The target was a DUF1476 domain-containing protein from an unclassified Rhizobium, possibly a single domain of it: MPPHTAALRREPADDVDNDNIRARRNALMAHWAAERLALSAWEIAAYAEMLHAVDHEEPGDADVLRQLKADFAERGVAIDERELESALRTCHKQALRETWCTD

The starting binder was a nanobody of 116 residues: EVQLVESGGGQVETGGSLRLSCQASGSISSFSSVAWFRQRPGKEREFVATIRSSDGSTSYGSSVKGRFTISRDNAKSTVYLQMNSLKPEDTAVYYCYALTKTGGSWGQGTQVTVSS

The two are predicted to dock like this:
């Protein structure tokens, strides 16, 4: 059977790579959000860790998006969920480019 | 003006427990979330735990998950961090943090020292 699935894989090695991709995505998302939330430079790395911890609570992106929505609302920065979803998808695409496993 | 005041720090032996408190000058439920960060000697501040006000969900940094528990008491306007099975690498200044309309609000920090 041809090994066709390397770029989209969820096998054990792909699970580690997928978590690393999501960690990088969440770091990119933290940088994107930091400018809009007025986080200081030293807060960005810590915010990225928080987003990644939130991401690990459930499959999918719902917890990350919920956290971002709450933080934007707290800051009084207008944002709709579609904009957050679009930014997260862009960050995920960039994370994939950086890790060689581009689809 | 929002003020956050931490308490409960101190010195404890490896394997011991401490409970930190973060009391807010206003209602704690008015923030989107409340978080704990820590700064270990020579390191930058790192995320420890957060609790979201809307649904009470909690998230933890990988180095503390399973050992630390964040909780809140809205009546006392207080967020707690229960720290169990403490290790020397947990030695740090612990900060309470909330994002507000004017920016991040930090407590002054409370020192936790875990001895061998």
């Amino acid at each position: 059977m041809p090994p066709h699935t390397a770029a989209l894989r969820r096998e054990p090695a792909d699970d580690v790579d997928n978590d690393n991709i999501r960690a990088r995505r969440n770091a990119l998302m933290a940088h994107w959000a930091a400018e809009r939330l007025a986080l200081s430079a030293w807060e960005i790395a810590a915010y990225a860790e928080m987003l990644h911890a939130v991401d690990h609570e459930e499959p999918g992106d719902a917890d990350v998006l919920r956290q971002l929505k709450a933080d934007f609302a707290e800051r009084g920065v207008a944002i709709d969920e579609r904009e957050l979803e679009s930014a997260l998808r862009t960050c995920h695409k960039q994370a994939l480019r950086e890790t060689w496993c581009t689809d | 003006e929002v003020q956050l005041v931490e308490s409960g720090g101190g010195q404890v032996e490896t394997g011991g427990s401490l409970r930190l408190s973060c009391q807010a000058s206003g209602s704690i439920s008015s923030f989107s979330s409340v978080a704990w960060f820590r700064q270990r000697p020579g390191k930058e501040r790192e995320f420890v735990a957060t609790i979201r006000s809307s649904d009470g969900s909690t998230s933890y940094g990988s180095s503390v998950k399973g050992r630390f528990t964040i909780s809140r008491d809205n009546a006392k306007s207080t967020v707690y961090l229960q720290m169990n099975s403490l290790k020397p690498e947990d030695t740090a200044v612990y900060y309470c943090y909330a994002l507000t309309k004017t920016g991040g609000s930090w407590g002054q920090g409370t020192q936790v020292t875990v001895s061998s």

The site was a largely helical surface with a nonpolar stretch (target Ala46, Met50, Ala53 and Val54), many acidic side chains, and the basic Arg66 and Arg75. The nanobody met it with all three CDR loops and with framework residues, including Phe37, Phe47 and Trp106. Numbering runs sequentially along each chain, without an antibody scheme, and all replacements were in the binder.

Nothing here was measured: the structures were modelled, and each effect on binding is a computed judgement of the modelled interface.

## Candidate 1: positions 32 and 101

Tyrosine in place of both Ser32 and Lys101 was predicted to impair binding severely. Ser32, in CDR1, had hydrogen-bonded to target Asp71 and Glu74, and the backbone of Lys101, in CDR3, to target Arg75. No reliable pose emerged. A large ring may have crowded the serine's niche, but either replacement could have been responsible.

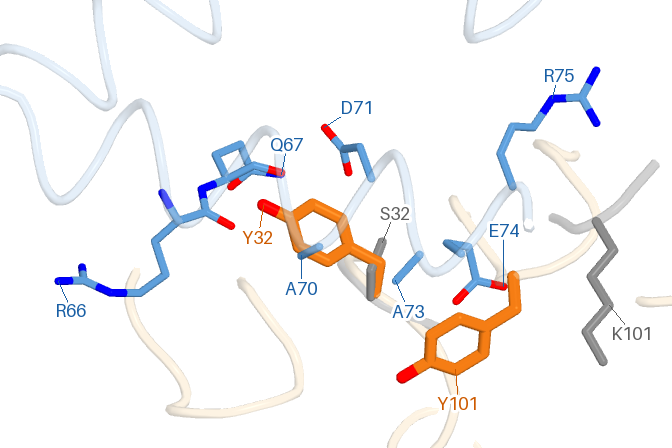
Tyrosines at 32 and 101, laid onto the earlier pose near target Asp71, Glu74 and Arg75, with old side chains gray, new ones orange and target residues blue. Here and below, any dashes link polar atoms that lie close in one sampled model; the text counts only contacts that most of the models share.

## Candidate 2: positions 52 and 103

With leucine in place of Arg52 and glutamate in place of Gly103, the candidate came out far behind in the prediction. Arg52, in CDR2, had hydrogen-bonded to target Gln67, despite lying near the like-charged target Arg66. Gly103 had only grazed target Arg75. The pose became uncertain, perhaps because leucine's side chain cannot hydrogen-bond or because glutamate added charge near an acidic surface.

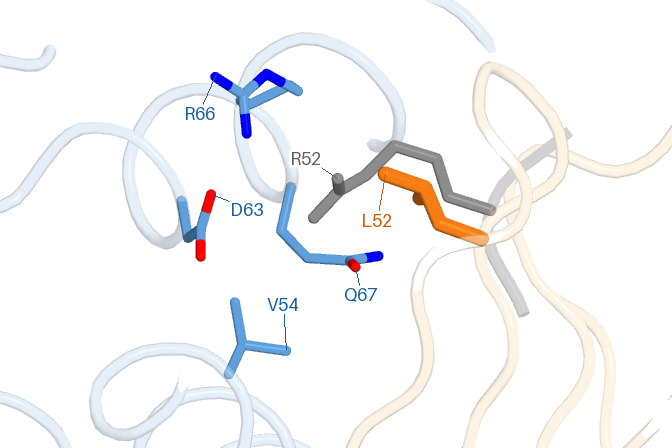
Leucine in place of Arg52, with target Asp63, Arg66 and Gln67.

## Candidate 3: positions 59 and 97

Asparagine in place of Ser59, together with proline in place of Tyr97, sharply impaired predicted binding. Ser59 had rested against target Ala53, Val54 and Glu57, while Tyr97 had hydrogen-bonded to target Glu43. The complex could not be modelled with confidence. Proline offers no hydrogen-bond donor and may have distorted the base of CDR3.

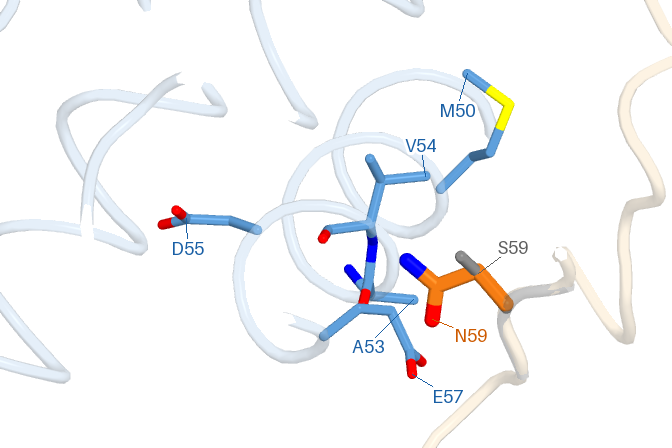
Asparagine in place of Ser59, laid onto the earlier pose beside target Ala53, Val54 and Glu57.

## Candidate 4: positions 97 and 101

The prediction put aspartate in place of Tyr97, with asparagine in place of Lys101, far behind the working design. These positions had bonded to target Glu43 and Arg75 respectively, and no dependable pose remained. Aspartate would set a negative charge where a donor had faced Glu43, a plausible source of repulsion.

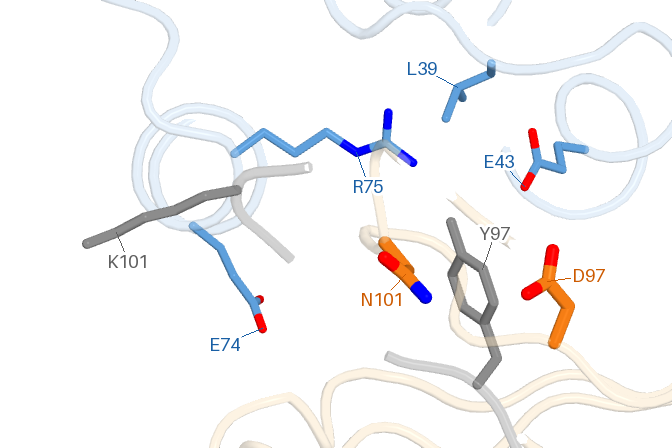
Aspartate at 97 and asparagine at 101, with target Glu43 and Arg75.

## Candidate 5: positions 58 and 100

Isoleucine in place of Thr58 and asparagine in place of Thr100 were predicted to impair binding. Before and after, position 58 only brushed target Glu57, and position 100 target Glu74 and Arg75. Elsewhere, binder Ser32 and Tyr97 lost hydrogen bonds to target Glu74 and Glu43, and binder Lys65 lost its salt bridge to target Glu57. The effect seemed indirect, and the starting sequence remained the working design.

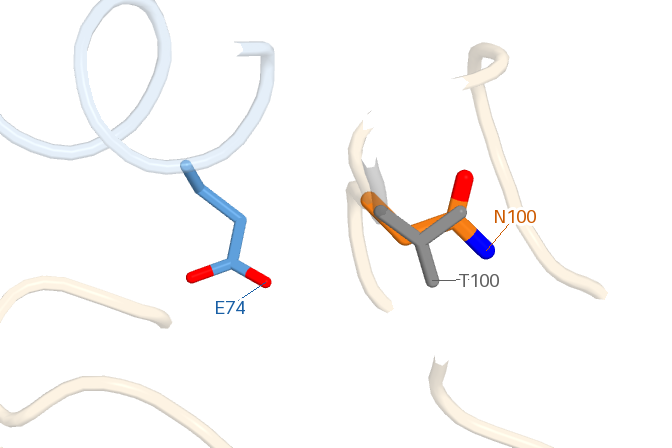
Asparagine in place of Thr100, beside target Glu74.

## Candidate 6: positions 32 and 97

Asparagine in place of Ser32 and tryptophan in place of Tyr97 were predicted to improve binding. Trp97 kept the hydrogen bond to target Glu43 and added packing against target Tyr47, as suits a broad ring carrying an NH donor. Asn32 retained its contacts with target Ala70 and Glu74, while a hydrogen bond to target Asp71 now came from binder Ser33 instead. Neither replacement could be credited alone, and both entered the working design.

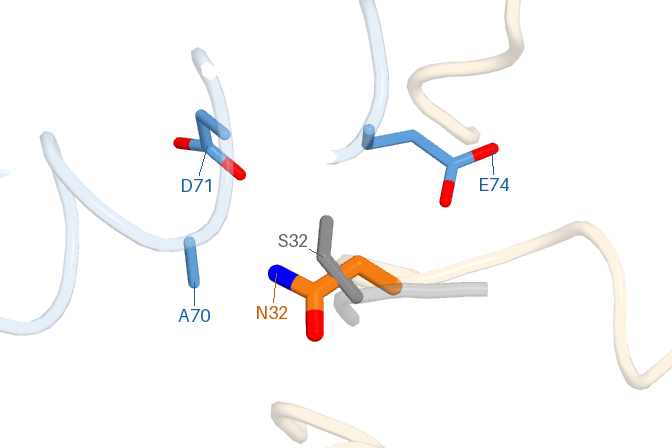
Asparagine in place of Ser32, with target Ala70, Asp71 and Glu74.

## Candidate 7: positions 58 and 102

With arginine in place of Thr58 and tyrosine in place of Thr102, the candidate came out ahead in the prediction. Both positions stayed peripheral, 58 near target Glu57 and 102 near target Ala38 and Arg75. Binder Arg52 gained a salt bridge to target Asp63, though Asn32 lost its hold on target Glu74. Extra positive charge may have suited the acidic surface, but direct contacts did not explain the gain. Both replacements were carried forward.

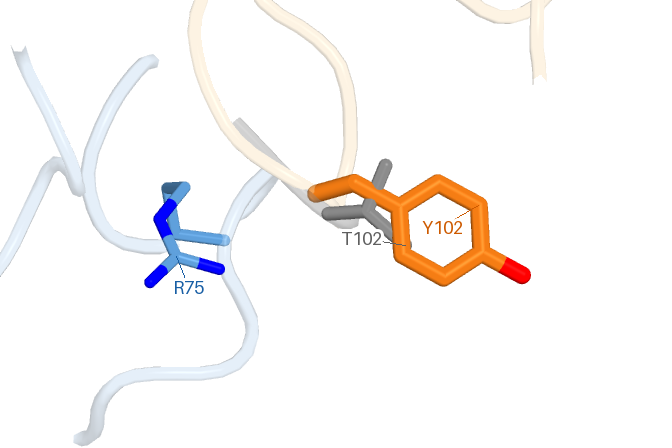
Tyrosine in place of Thr102, beside target Arg75.

## Candidate 8: positions 33 and 99

Aspartate in place of Ser33, combined with glycine in place of Leu99, was predicted to impair binding greatly. Ser33 had hydrogen-bonded to target Gln67 and Asp71, and Leu99 had lain against target Asp71 and Arg75. No trustworthy pose was found. Aspartate probably repelled Asp71, while glycine removed the side chain that had covered it.

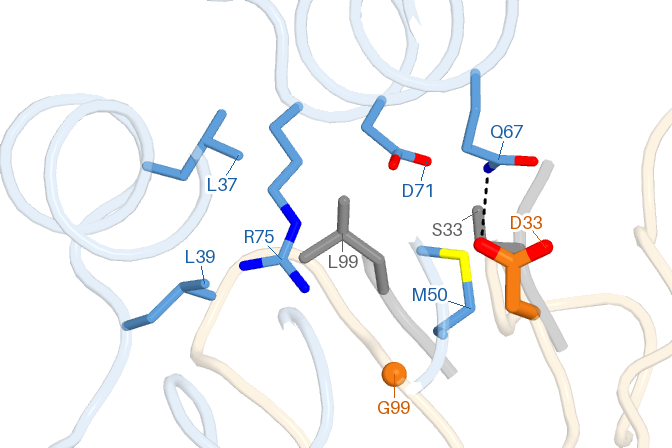
Aspartate at 33 and glycine at 99, with target Gln67, Asp71 and Arg75.

## Candidate 9: positions 30 and 52

Isoleucine in place of Ser30 and glutamine in place of Arg52 left the candidate far behind in the prediction. Position 30 lost only a marginal contact with target Glu74. Gln52 still hydrogen-bonded to target Gln67, but no longer packed against it or formed the salt bridge to target Asp63. Arginine's reach and charge therefore seemed to outweigh the cost of lying near target Arg66.

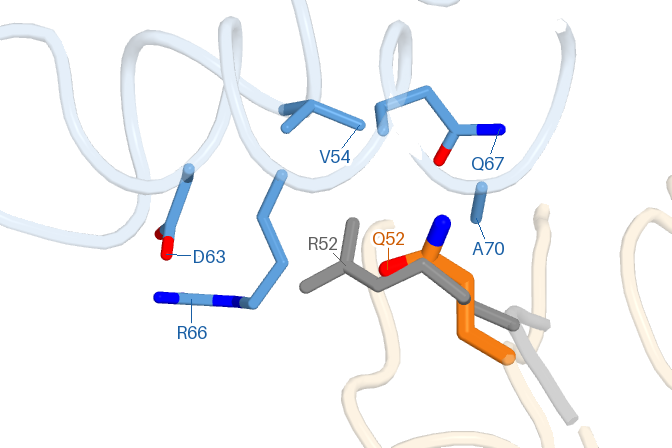
Glutamine in place of Arg52, with target Asp63, Arg66 and Gln67.

## Candidate 10: positions 33 and 59

Predicted binding was heavily impaired by leucine in place of Ser33 and aspartate in place of Ser59. Leu33 packed against target Met50 but gave up the hydrogen bonds to target Gln67 and Asp71. Asp59 bonded to target His56, losing contact with Ala53 and Glu57. The links from binder Arg52 to target Asp63 and binder Trp97 to target Glu43 also vanished, suggesting a wider disturbance.

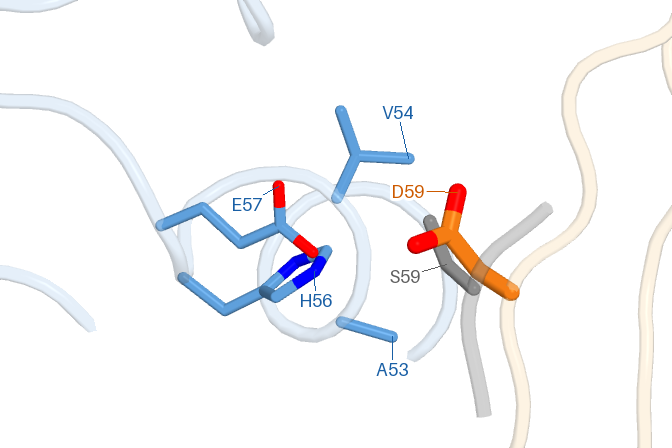
Aspartate in place of Ser59, with target Val54, His56 and Glu57.

## Candidate 11: positions 50 and 104

Isoleucine in place of Thr50, with asparagine in place of Gly104, came out behind in the prediction. Where glycine had hardly touched the target, Asn104 hydrogen-bonded to its Glu43, Arg75 and Ala38 backbone. However, Ile50 lost threonine's packing against target Met50, binder Ser33 lost its hydrogen bonds, and binder Arg52 its salt bridge. The new bonds apparently did not repay those losses.

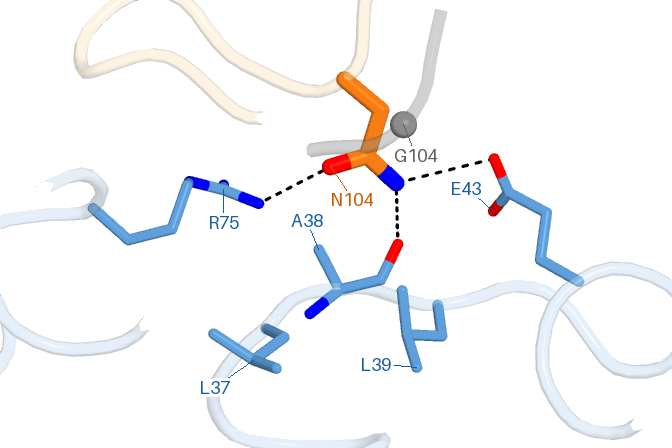
Asparagine in place of Gly104, with target Ala38, Glu43 and Arg75.

## Candidate 12: positions 101 and 105

Arginine in place of Lys101 and glycine in place of Ser105 were predicted to impair binding. Arg101 preserved the backbone hydrogen bond to target Arg75, and position 105 stayed in slight contact with target Glu43. These contacts left the decline unexplained, although glycine may have loosened CDR3.

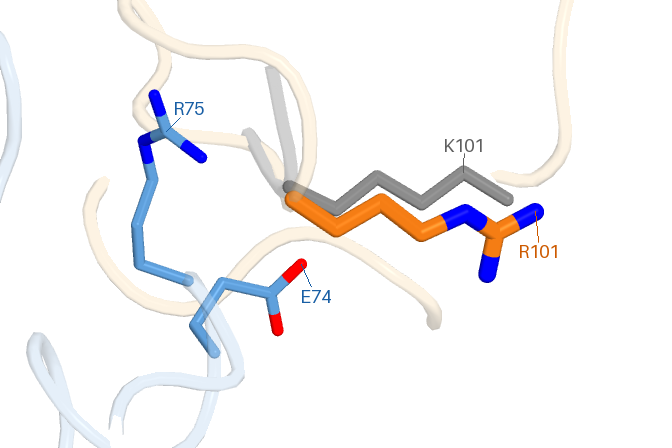
Arginine in place of Lys101, with target Glu74 and Arg75.

## Candidate 13: positions 33 and 52

A candidate with aspartate in place of Ser33 and glutamate in place of Arg52 fell far behind in the prediction. The original residues had bonded to target Asp71 and Asp63 respectively, and both to target Gln67. No convincing pose survived, most likely because each new acid would face an acid on the target.

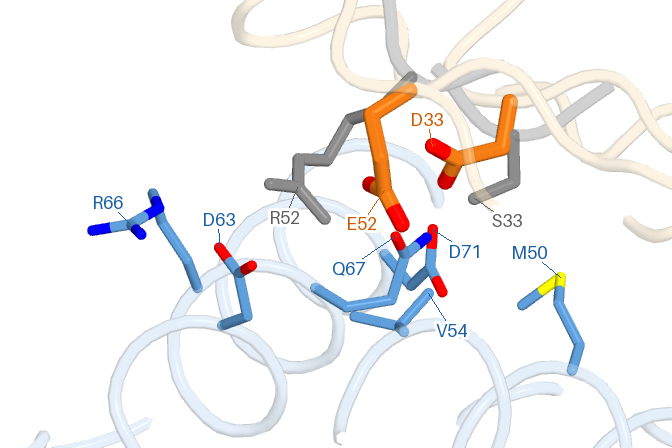
Aspartate at 33 and glutamate at 52, laid onto the earlier pose near target Asp63, Gln67 and Asp71.

## Candidate 14: positions 33 and 59

Arginine in place of Ser33 and threonine in place of Ser59 were predicted to impair binding markedly. Arg33 formed a salt bridge to target Asp71, bonded to target Gln67 and packed against target Met50. Thr59 kept serine's packing but lost its hydrogen bond to target Glu57, and binder Arg52 stopped packing against Gln67. The contacts hardly explained so large a drop; perhaps these positions had room only for small side chains.

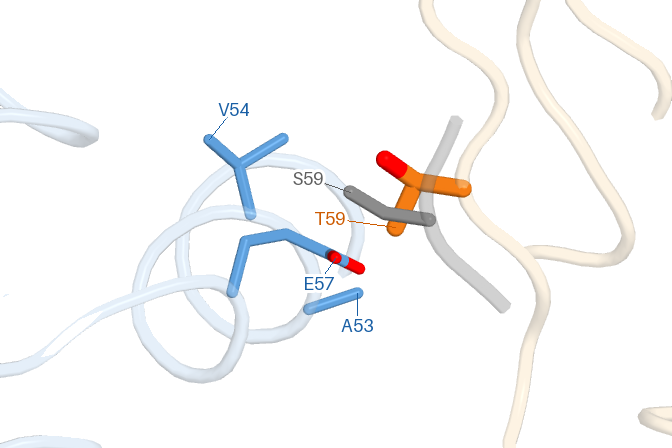
Threonine in place of Ser59, with target Ala53, Val54 and Glu57.

## Candidate 15: positions 54 and 101

With asparagine in place of Ser54 and glutamine in place of Lys101, the prediction put the candidate behind. Position 54 still only skimmed target Ala70, and the backbone bond from 101 to target Arg75 persisted. The contacts gave no clear cause, and lost charge was not a general explanation, since the candidate with arginine at 101 had also trailed.

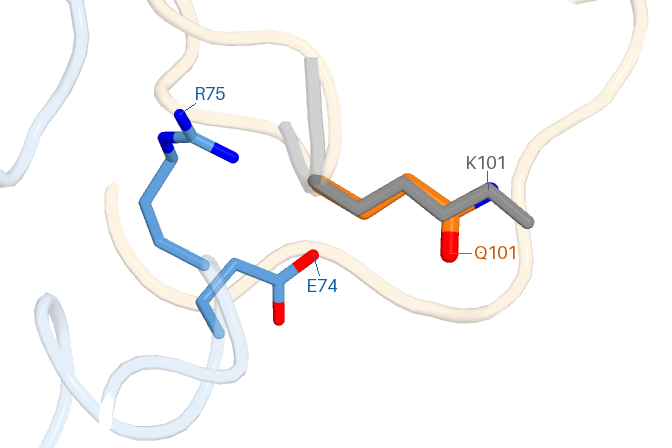
Glutamine in place of Lys101, with target Glu74 and Arg75.

## Candidate 16: positions 50 and 103

Tyrosine in place of Thr50 and aspartate in place of Gly103 strongly impaired predicted binding. Tyr50 kept contact with target Met50 and bonded to target Gln67, while Asp103 lost glycine's faint contacts. Binder Ser33 lost its bond to target Asp71, and binder Lys101 its bond to target Arg75. The ring may have displaced its neighbours, or the acid may have shifted CDR3.

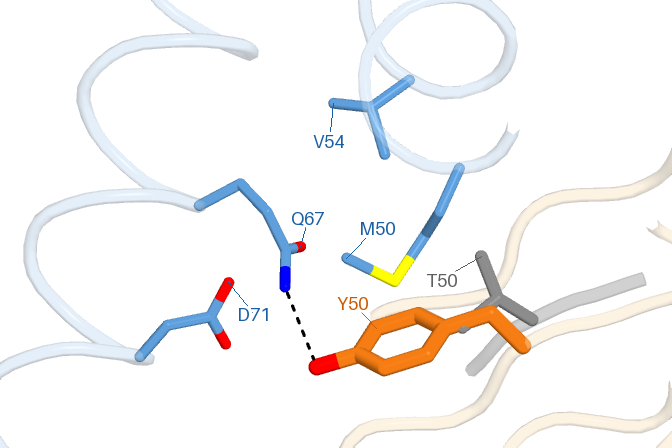
Tyrosine in place of Thr50, with target Met50, Gln67 and Asp71.

## The resulting design

The best design overall was candidate 7, carrying Asn32, Arg58, Trp97 and Tyr102: EVQLVESGGGQVETGGSLRLSCQASGSISSFNSVAWFRQRPGKEREFVATIRSSDGSRSYGSSVKGRFTISRDNAKSTVYLQMNSLKPEDTAVYYCWALTKYGGSWGQGTQVTVSS

It came out far ahead of the start in the prediction, with moderate confidence in the modelled interface.

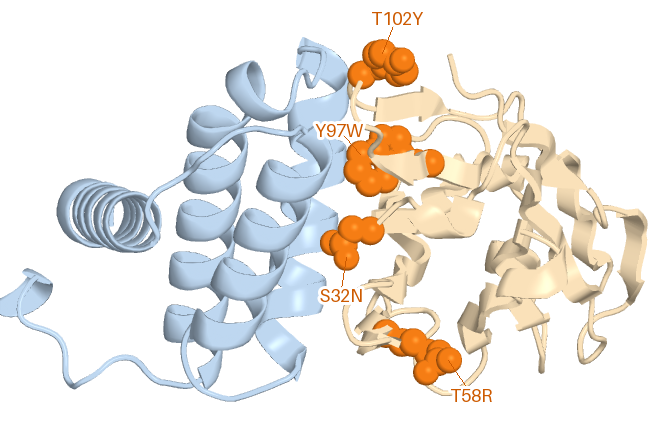
The final complex, target pale blue and binder pale orange, with side chains that differ from the start as orange spheres.

## What the target wanted

The predictions favored a large aromatic donor at binder position 97, with tryptophan bonding to target Glu43 and packing against Tyr47 and Met50. Binder Phe37, Phe47 and Trp106, never varied, supplied further aromatic cover from target Trp42 to Ala53.

Around target Asp63, Gln67 and Asp71, they favored a long, positive Arg52 and compact, polar Asn32 and Ser33. Small hydroxyl side chains suited binder positions 50 and 59, facing target Met50 and Glu57, while Leu99 and the backbone of Lys101 held target Arg75.

Since replacements came in pairs, individual preferences remained inferences. The predictions argued against new acids at 33, 52, 59, 97 or 103, larger residues at 33, 50 or 59, proline at 97, and replacing Lys101. They also gave little reason to accept a new contact at the cost of the existing polar network.